How can one small protein hold a target surface that sets a greasy, partly aromatic strand patch beside acidic side chains and a polar loop? Each part calls for different chemistry, and a side chain that suits one may waste its neighbour.

The target is a VOC domain-containing protein, and the binder is a nanobody. Nothing here was measured in a laboratory: structures and binding outcomes alike are computational predictions. Numbering runs sequentially along each chain as shown.

Target sequence: MSLISVEKTITIALSVSDRHASADWYTSMLGFELLYHADEAGWSEVATNTDGVTIGFGEHTKPVPGNSVPVFGIADIEDARSKLEGAGVKFDGPTDVVEGMVKTATFYDPDGNALMLAEDLTGGQ
Starting nanobody sequence: QVQLVESGGGLVQPGGRLRLSCAASGFTFSDYVIQWYRQSPGTERELVAAIGRFGFLTDYGDSVKGRFTISRDNAKTTVYLEMNSLKPEDTATYYCSAVRTLERYWGRGTQVTVSS

Backbone model:
Amino acid sequence: MSLISVEKTITIALSVSDRHASADWYTSMLGFELLYHADEAGWSEVATNTDGVTIGFGEHTKPVPGNSVPVFGIADIEDARSKLEGAGVKFDGPTDVVEGMVKTATFYDPDGNALMLAEDLTGGQ
Amino acid sequence: QVQLVESGGGLVQPGGRLRLSCAASGFTFSDYVIQWYRQSPGTERELVAAIGRFGFLTDYGDSVKGRFTISRDNAKTTVYLEMNSLKPEDTATYYCSAVRTLERYWGRGTQVTVSS
């Protein structure tokens, strides 16, 4: 019985300086497949050869070695956050909201490793 | 059994509009990135539009940017392609494709013909 219910895929988020170049590196070196470049969102994504696992490249934060963040989808981030905080889980500031698009929230395990929840806000889904 | 069924194609005048639908079944639709491809006889299949698992994460081929809009409705397990300002060059069979990882599913396609 779980405290929250994350969706059944995972995206590994990497902070990069050039997401087009990074996507090219992963496709050419590891044989992964480009899924899309969402240029207006500053995000690019490749499919790995592991079922349900993608890698995403964001340019919004400074690249730091070891900065890989598992991202899980969630239906209601405010409910999930409330439950996790009630259980003592620490979050990195308030939920980040891009109106009509997405909510995201970063939280930490007991060793300080970062994880992220993401809720889709698009009306068409 | 996985199915992707495209609909909404047809014959339209230049400058016209069409809305394509891709109805999906047999898999967890919300886990998949959905893409529209098109192909004319004697050409390679070309990416037209893509939409991530989150509906704001969209990509478009250069020739359709500003004219086509992709969207998804996970509750109805359907992806849409709104096609405006259609040109004769848009004439093709349009296919939807679903990708979760390297495995890819394809629909059978729907014909779009733009002709005066």

In the starting model, CDR2 of the binder covers the strand patch around target Tyr36, Trp43 and Met101, while CDR3 meets the loop around target Asp51. Each variant below is made from the running best, which at first is the starting design.

Variant 1: Arg53 and Phe54

In CDR2, Arg53 hydrogen-bonds target Thr9, Thr11 and Thr54 and pairs with the acid Glu45. Phe54 lies against Val102, Ala118, Glu119 and Asp120. Can I order Arg53 to Ser plus Phe54 to Leu without worrying about losing binding?

Result: No, predicted binding drops sharply, and the starting design stays the running best. The model cannot place the variant reliably, so no new contacts can be read. Ser has no charge to pair with Glu45, which may contribute, but the two edits are not separated.

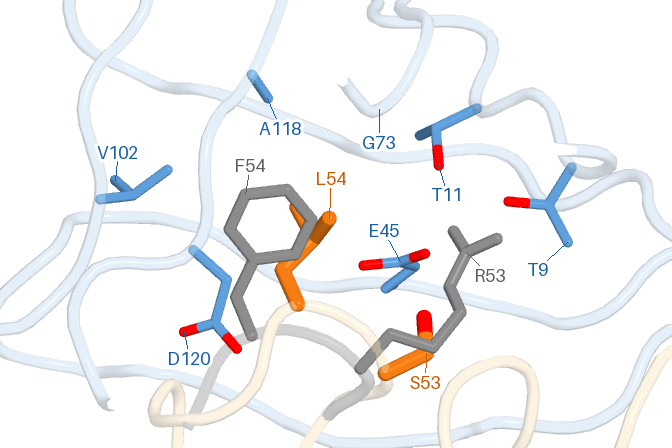
Close-up of Arg53 to Ser and Phe54 to Leu, old side chains gray, new ones orange and target residues, including Glu45 and Val102, blue. Only one of the repeated predictions is pictured each time, with dashes for its possible hydrogen bonds; a bond that most other predictions lack is treated as absent in the text.

Variant 2: Asp31 and Thr101

Asp31 in CDR1 rests on target Thr9; Thr101 in CDR3 rests on Asp51 and Gly52. True or false: Asp31 to Leu plus Thr101 to Ser makes the nanobody a weaker binder of the target?

Result: False; predicted binding barely shifts, and the running best is kept. Leu31 still touches Thr9. Ser101 hydrogen-bonds the backbone of Thr50, Gly52 and Val53, but binder Glu103 now sits near target Asp51. Repulsion between those like charges may offset the gain.

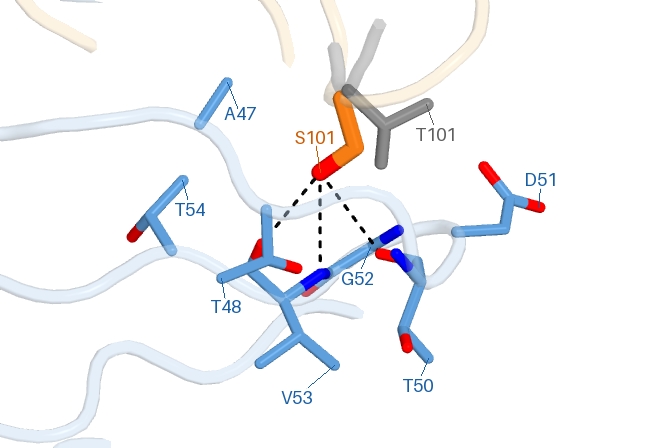
Close-up of Thr101 to Ser beside target Thr50, Asp51, Gly52 and Val53.

Variant 3: Asp31 and Ala50

Asp31 still rests on Thr9, and Ala50, in CDR2, only grazes target Leu35 and Tyr36. Is complex formation with the target favoured or disfavoured by Asp31 to Arg plus Ala50 to Phe?

Result: Disfavoured, by a large predicted margin; neither edit is carried forward. The new side chains have no dependable position. A bulky Phe may not fit where Ala was nearly buried against the strand, though Arg31 could equally be at fault.

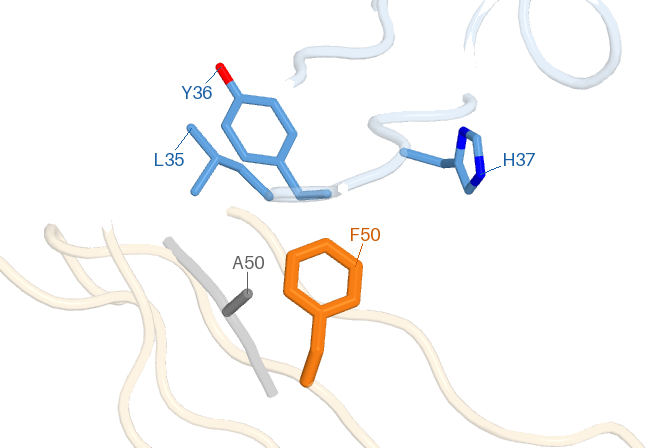
Close-up of Ala50 to Phe near target Leu35, Tyr36 and His37.

Variant 4: Phe56, Asp59 and Arg104

Phe56 in CDR2 packs against target Ala41, Met101, Val102 and Thr122. Asp59, also in CDR2, touches Tyr36 and His37 and hydrogen-bonds the backbone of His37. Arg104 in CDR3 pairs with Glu33. Does combining Phe56 to Tyr, Asp59 to Tyr and Arg104 to Ile reduce binding to the target?

Result: Yes, the prediction is a large reduction, and the running best stands. No trustworthy contacts replace the old ones. Ile104 cannot form a salt bridge with Glu33, a plausible part of the loss, but three edits changed together.

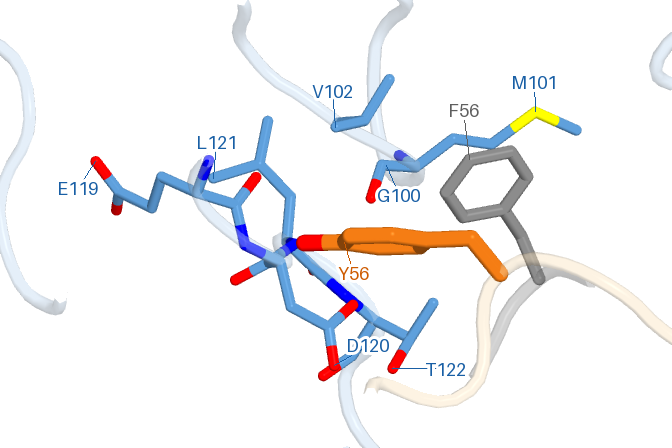
Close-up of Phe56 to Tyr, laid onto the earlier design's pose, near target Met101, Val102 and Thr122.

Variant 5: Gly52, Asp59 and Val99

Gly52 in CDR2 lightly meets target Tyr36, Asp59 makes the His37 contacts just described, and Val99 in CDR3 sits on Leu35. Is the variant with Gly52 to Leu, Asp59 to Arg and Val99 to Phe predicted to strengthen or weaken binding?

Result: Predicted to weaken it greatly; all three edits are dropped. The interface is not resolved with any certainty. Added bulk at all three positions may crowd the strand, but no single edit can be blamed.

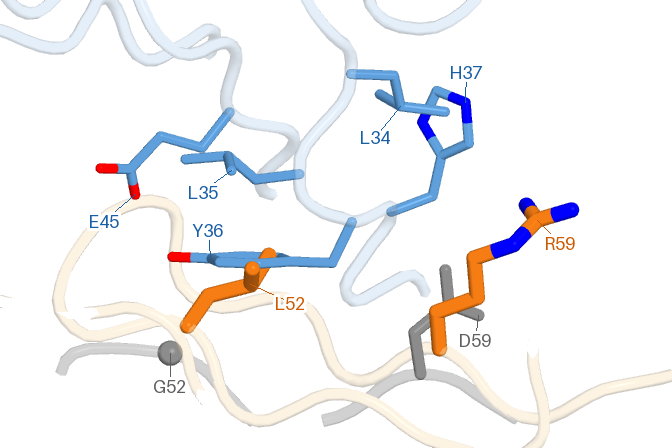
Close-up of Gly52 to Leu and Asp59 to Arg, laid onto the earlier design's pose, near target Tyr36 and His37.

Variant 6: Asp31 and Thr101 together

Asp31 touches Thr9, and Thr101 touches Asp51 and Gly52. Would Asp31 to Glu plus Thr101 to Ser be considered an affinity-maturing change?

Result: Yes, predicted affinity improves, and both edits enter the running best. Glu31 reaches Lys8 as well as Thr9, while Ser101 makes only light loop contacts. Variant 2 had the same Ser101, so with Ser in place Glu31 ranks above Leu31. Attraction between Glu31 and the basic Lys8 may be why.

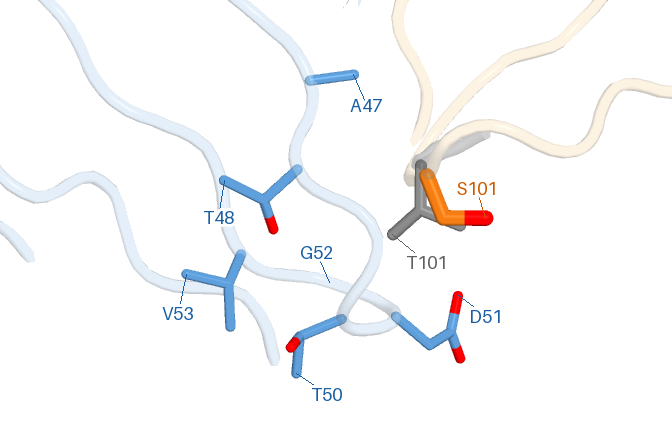
Close-up of Thr101 to Ser near target Thr48, Thr50 and Asp51.

Variant 7: Val33 and Phe56

Val33 in CDR1 packs on target Leu35 and Tyr36; Phe56 covers Ala41, Met101 and Val102. Can I order Val33 to Phe plus Phe56 to Met without worrying about losing binding?

Result: No, a large predicted loss follows, and the running best is unchanged. The model gives no clear placement for either residue. Phe33 may be too large for Val's place, but the contacts cannot confirm it.

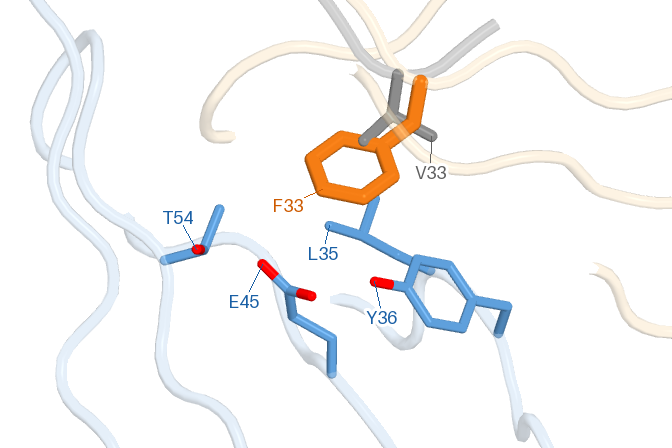
Close-up of Val33 to Phe near target Leu35 and Tyr36.

Variant 8: Leu57 and Thr58

Leu57 in CDR2 packs on target Tyr36, Ala38 and Trp43. Its neighbour Thr58 lightly meets His37 and Ala38. True or false: Leu57 to Ile plus Thr58 to Ser makes the nanobody a weaker binder?

Result: True, it is predicted to be weaker, and both edits are set aside. Ile57 moves to Met101 and Thr122, Ser58 now touches Tyr36, and Arg53 loses its salt bridge with Glu45. Giving up the aromatic contacts of Leu57 and that charge pair may explain the drop.

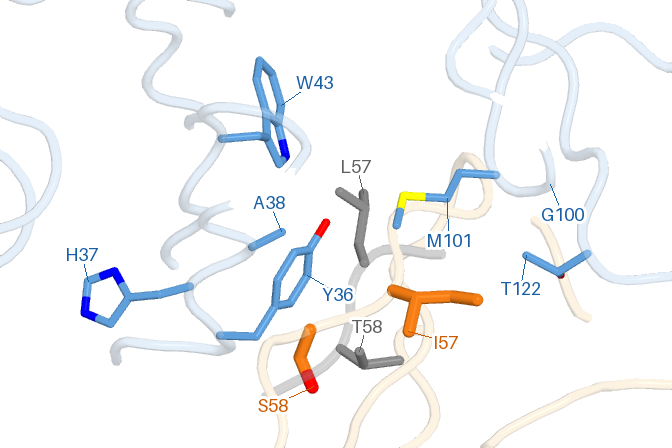
Close-up of Leu57 to Ile and Thr58 to Ser near target Tyr36, Trp43 and Met101.

Variant 9: Val33, Gly52 and Arg53

Val33 packs on Leu35 and Tyr36, Gly52 lightly meets Tyr36, and Arg53 hydrogen-bonds Thr9 and Thr11 and pairs with Glu45. Is complex formation favoured or disfavoured by Val33 to Pro, Gly52 to Tyr and Arg53 to Phe?

Result: Strongly disfavoured, by prediction; the running best remains. None of the new residues is placed convincingly. Phe53 cannot answer the charge of Glu45, one likely cost among three untested separately.

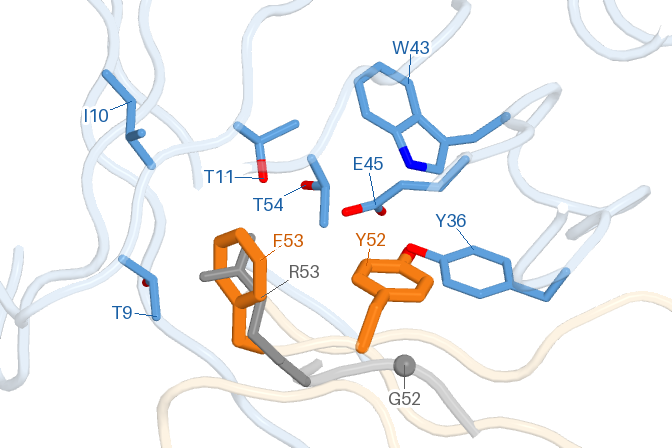
Close-up of Gly52 to Tyr and Arg53 to Phe near target Thr9, Thr11, Tyr36 and Glu45.

Variant 10: Arg53 and Ser101

Arg53 holds the same threonines and Glu45, and Ser101 sits lightly by the loop from Ala47 to Asp51. Does Arg53 to Asn plus Ser101 to Tyr reduce binding to the target?

Result: Yes, it is predicted to reduce it greatly, so neither edit is kept. The predicted interface is too uncertain to read. Asn53 is polar but uncharged, and Tyr101 is far bulkier than Ser; either could hurt.

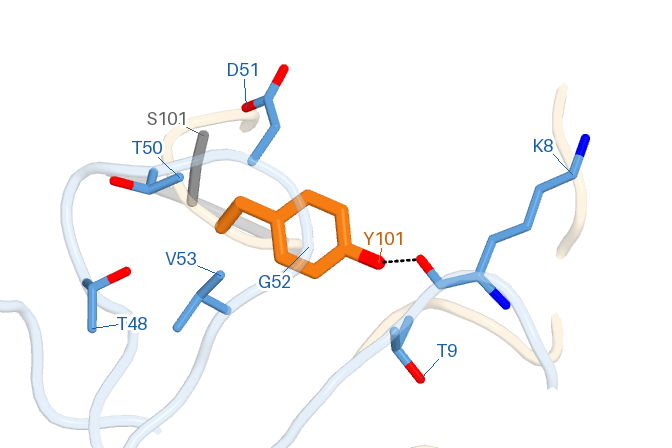
Close-up of Ser101 to Tyr near target Thr48, Thr50 and Asp51.

Variant 11: Leu57 and Thr58 together

Leu57 packs on Tyr36, Ala38 and Trp43; Thr58 lightly meets His37 and Ala38. Is the variant with Leu57 to Val and Thr58 to Pro predicted to strengthen or weaken binding?

Result: Predicted to weaken it by a wide margin; the running best holds. No firm contacts emerge. Proline restricts the backbone and may disturb CDR2, though Val57 is also smaller than Leu.

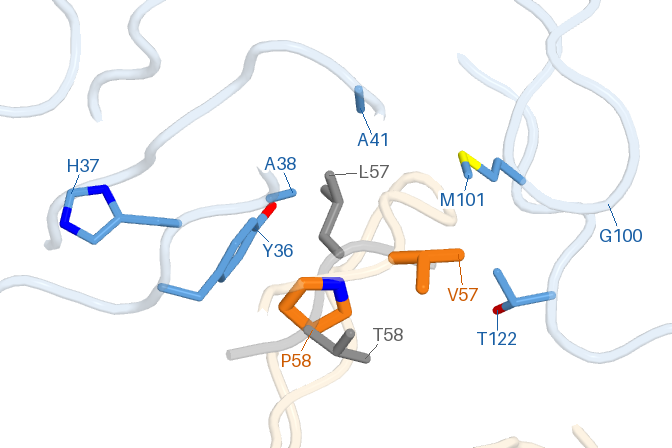
Close-up of Leu57 to Val and Thr58 to Pro near target Tyr36, Ala38 and Met101.

Variant 12: Phe54 and Leu102

Phe54 covers Val102, Ala118, Glu119 and Asp120. Leu102 in CDR3 packs along target residues Phe32, Glu33, Ala47, Thr48 and Asn49, with a backbone-to-backbone hydrogen bond to Thr48. Would Phe54 to Ala plus Leu102 to Gly be considered an affinity-maturing change?

Result: No, predicted affinity erodes severely, and both edits are discarded. Ala54 touches only Asp120, and Gly102 merely grazes Thr48 and Asp51. Ser101 gains hydrogen bonds to the loop backbone, evidently too little to repay two lost side chains.

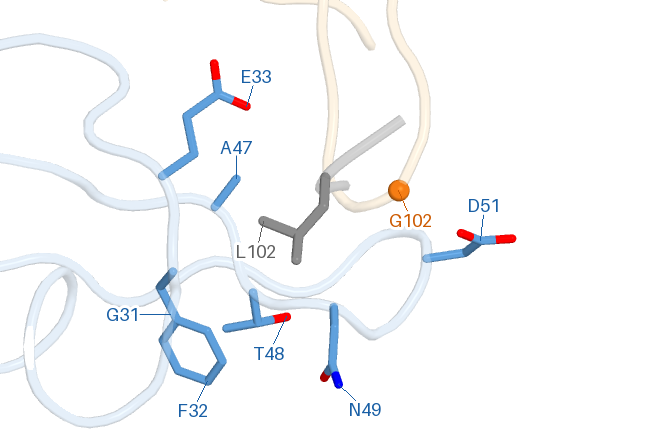
Close-up of Leu102 to Gly near target Phe32, Ala47, Thr48 and Asn49.

Variant 13: Leu57 and Leu102

Leu57 packs on Tyr36, Ala38 and Trp43, and Leu102 spans Phe32 to Asn49 as before. Can I order Leu57 to Ala plus Leu102 to Ile without worrying about losing binding?

Result: No, binding is predicted to drop, and the running best stays. Ala57 keeps only Tyr36. Ile102 shifts to Asn49, Thr50 and Asp51, and Arg53 loses its pairing with Glu45. Lost greasy surface at 57 is a likely factor, not an isolated one.

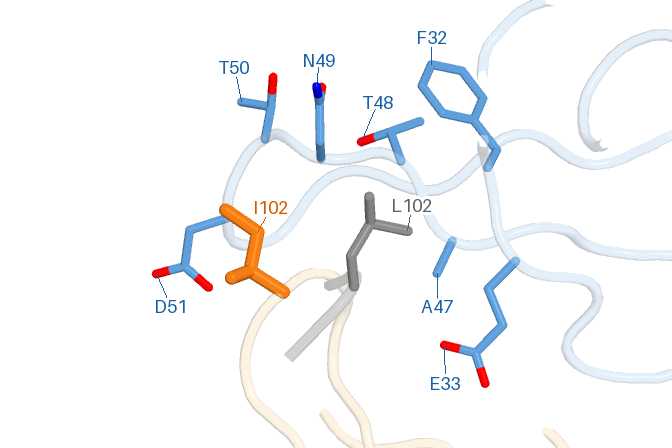
Close-up of Leu102 to Ile near target Thr48, Asn49, Thr50 and Asp51.

Variant 14: Arg100 and Glu103

Arg100 in CDR3 forms a salt bridge with target Asp51 and a backbone-to-backbone hydrogen bond with Gly52. Glu103, also in CDR3, has no steady target contact. True or false: Arg100 to Leu plus Glu103 to Thr makes the nanobody a weaker binder?

Result: False, it is predicted to become a stronger one, and both edits join the running best. Leu100 packs on Asp51 and Gly52 without the salt bridge, while Thr103 hydrogen-bonds Asp51 through both backbone and side chain. Removing an acid near Asp51 may outweigh the lost charge pair.

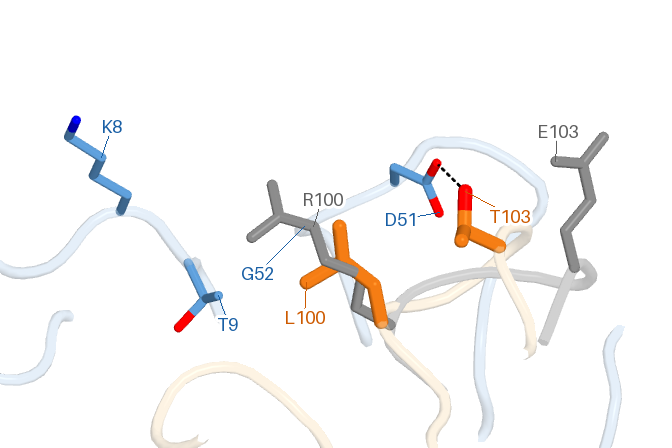
Close-up of Arg100 to Leu and Glu103 to Thr near target Asp51 and Gly52.

Variant 15: Ser30, Gly55 and Leu102

Ser30 in CDR1 has no steady contact. Gly55 in CDR2 hydrogen-bonds Thr122 through its backbone. Leu102 now packs on Asn49, with a backbone hydrogen bond to Asp51. Is complex formation favoured or disfavoured by Ser30 to Arg, Gly55 to Pro and Leu102 to His?

Result: Favoured, by prediction, and all three edits are carried forward. Arg30 pairs with the acid Glu7. Pro55 packs on Thr122, Gly124 and Gln125. His102 keeps its Asn49 and Asp51 contacts and regains the backbone bond to Thr48. The new opposite-charge pair probably helps, but the shares are unknown.

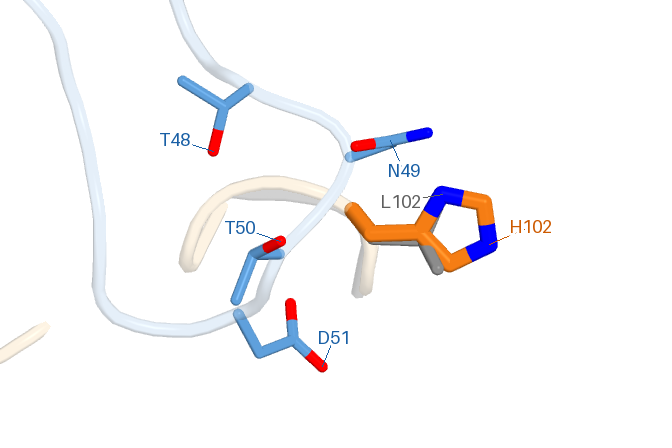
Close-up of Leu102 to His near target Thr48, Asn49 and Asp51.

Variant 16: Phe54 and Pro55

Phe54 covers Val102, Ala118, Glu119 and Asp120; Pro55 packs on Thr122, Gly124 and Gln125. Does Phe54 to Leu plus Pro55 to Ser reduce binding to the target?

Result: Yes, a reduction is predicted, and the running best is unchanged. Leu54 loses Glu119. Ser55 gains hydrogen bonds to Asp120 and Thr122 but leaves Gly124 and Gln125, and Arg53 lets go of Thr9 and Thr11. Reduced packing may outweigh the new polar contacts.

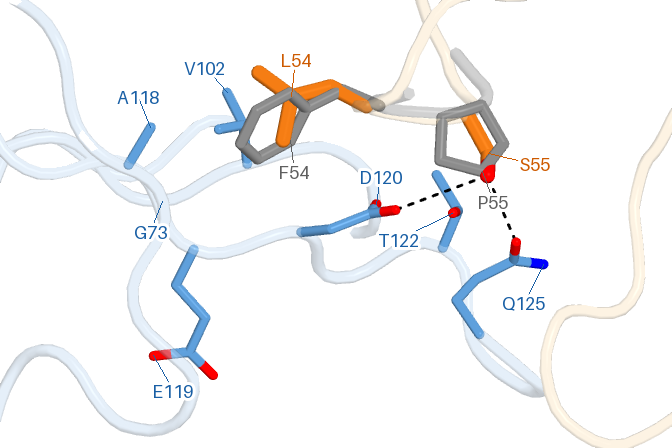
Close-up of Phe54 to Leu and Pro55 to Ser near target Val102, Asp120, Thr122 and Gln125.

Variant 17: Phe54 and Phe56

Phe54 makes the same four contacts, and Phe56 packs on Ala41, Met101 and Val102. Is the variant with Phe54 to Leu and Phe56 to Leu predicted to strengthen or weaken binding?

Result: Predicted to weaken it; both Phe residues are retained. Leu54 touches only Asp120, and Leu56 only Met101. Leu is greasy too, so the loss probably reflects the missing aromatic bulk.

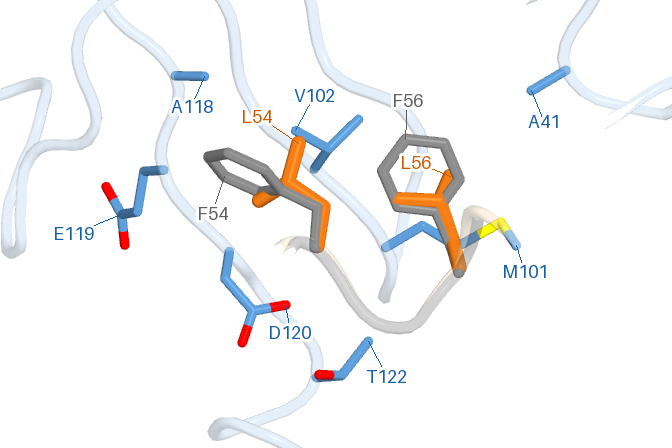
Close-up of Phe54 to Leu and Phe56 to Leu near target Met101, Val102 and Asp120.

Variant 18: Pro55, Leu100 and His102

Pro55 packs on Thr122, Gly124 and Gln125, Leu100 on Asp51 and Gly52, and His102 on Asn49, with backbone bonds to Thr48 and Asp51. Would Pro55 to Ala, Leu100 to Gly and His102 to Gly be considered an affinity-maturing change?

Result: No, predicted affinity falls steeply, and the running best survives. Ala55 keeps Thr122 and Gln125, Gly100 has no steady contact, and Gly102 only grazes the loop. Two glycines leave CDR3 little side chain to pack with, the likeliest cause.

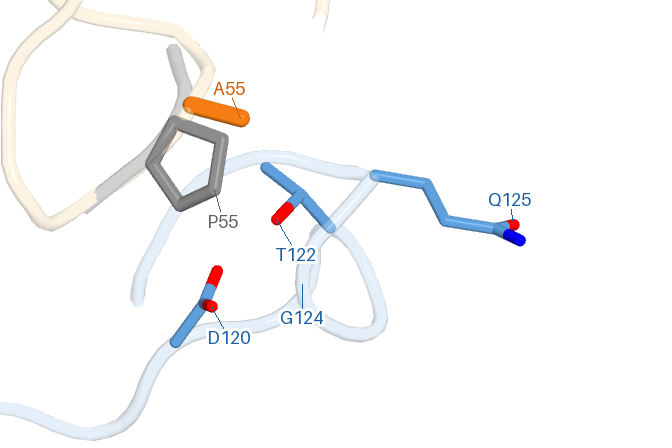
Close-up of Pro55 to Ala near target Thr122, Gly124 and Gln125.

The best design overall

The overall best is variant 15, which carries Ser30 to Arg, Asp31 to Glu, Gly55 to Pro, Arg100 to Leu, Thr101 to Ser, Leu102 to His and Glu103 to Thr. It is predicted to bind far better than the starting design.

Final nanobody sequence: QVQLVESGGGLVQPGGRLRLSCAASGFTFREYVIQWYRQSPGTERELVAAIGRFPFLTDYGDSVKGRFTISRDNAKTTVYLEMNSLKPEDTATYYCSAVLSHTRYWGRGTQVTVSS

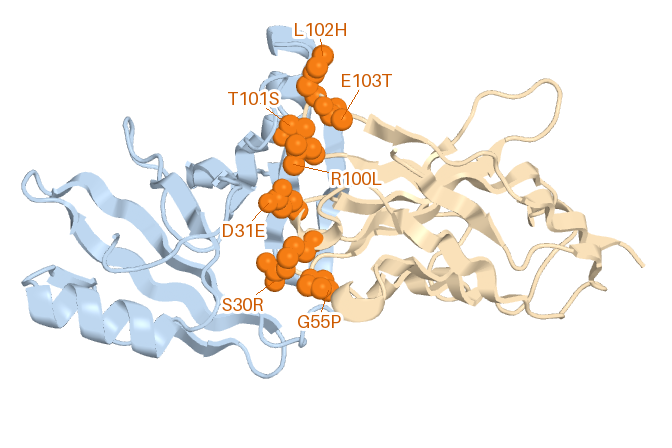
The whole final complex, target pale blue and binder pale orange, with the side chains that differ from the start as orange spheres.

What this target wants from a binder

The predictions favor a greasy CDR2 core: Phe54 and Phe56 over the strands near Val102 and Met101, and Leu57 against Tyr36 and Trp43. Every replacement tried at these three positions ranked lower, though always alongside another edit. Beside that core they favor a basic Arg53 facing Glu45 and the threonines; Ser, Asn and Phe all came with large losses.

Around it, they favor keeping Val33, Ala50, Gly52, Asp59, Val99 and Arg104, since every variant that changed them fell far behind, again never singly. Bulk against the Leu35 and Tyr36 strand looks risky, as does proline at 58.

At the edges, charge and polarity seem to matter. Arg30 can pair with Glu7, and Glu31 ranks above Leu31 when Ser101 is present. Near Asp51, the favored set is Leu100, a small Ser101, His102 and an uncharged Thr103. Glycine at 100 or 102 is best avoided, as is Tyr at 101, and Pro55 looks preferable to Ser or Ala. These edge lessons rest mostly on combined edits, so testing them one at a time would be the natural next problem.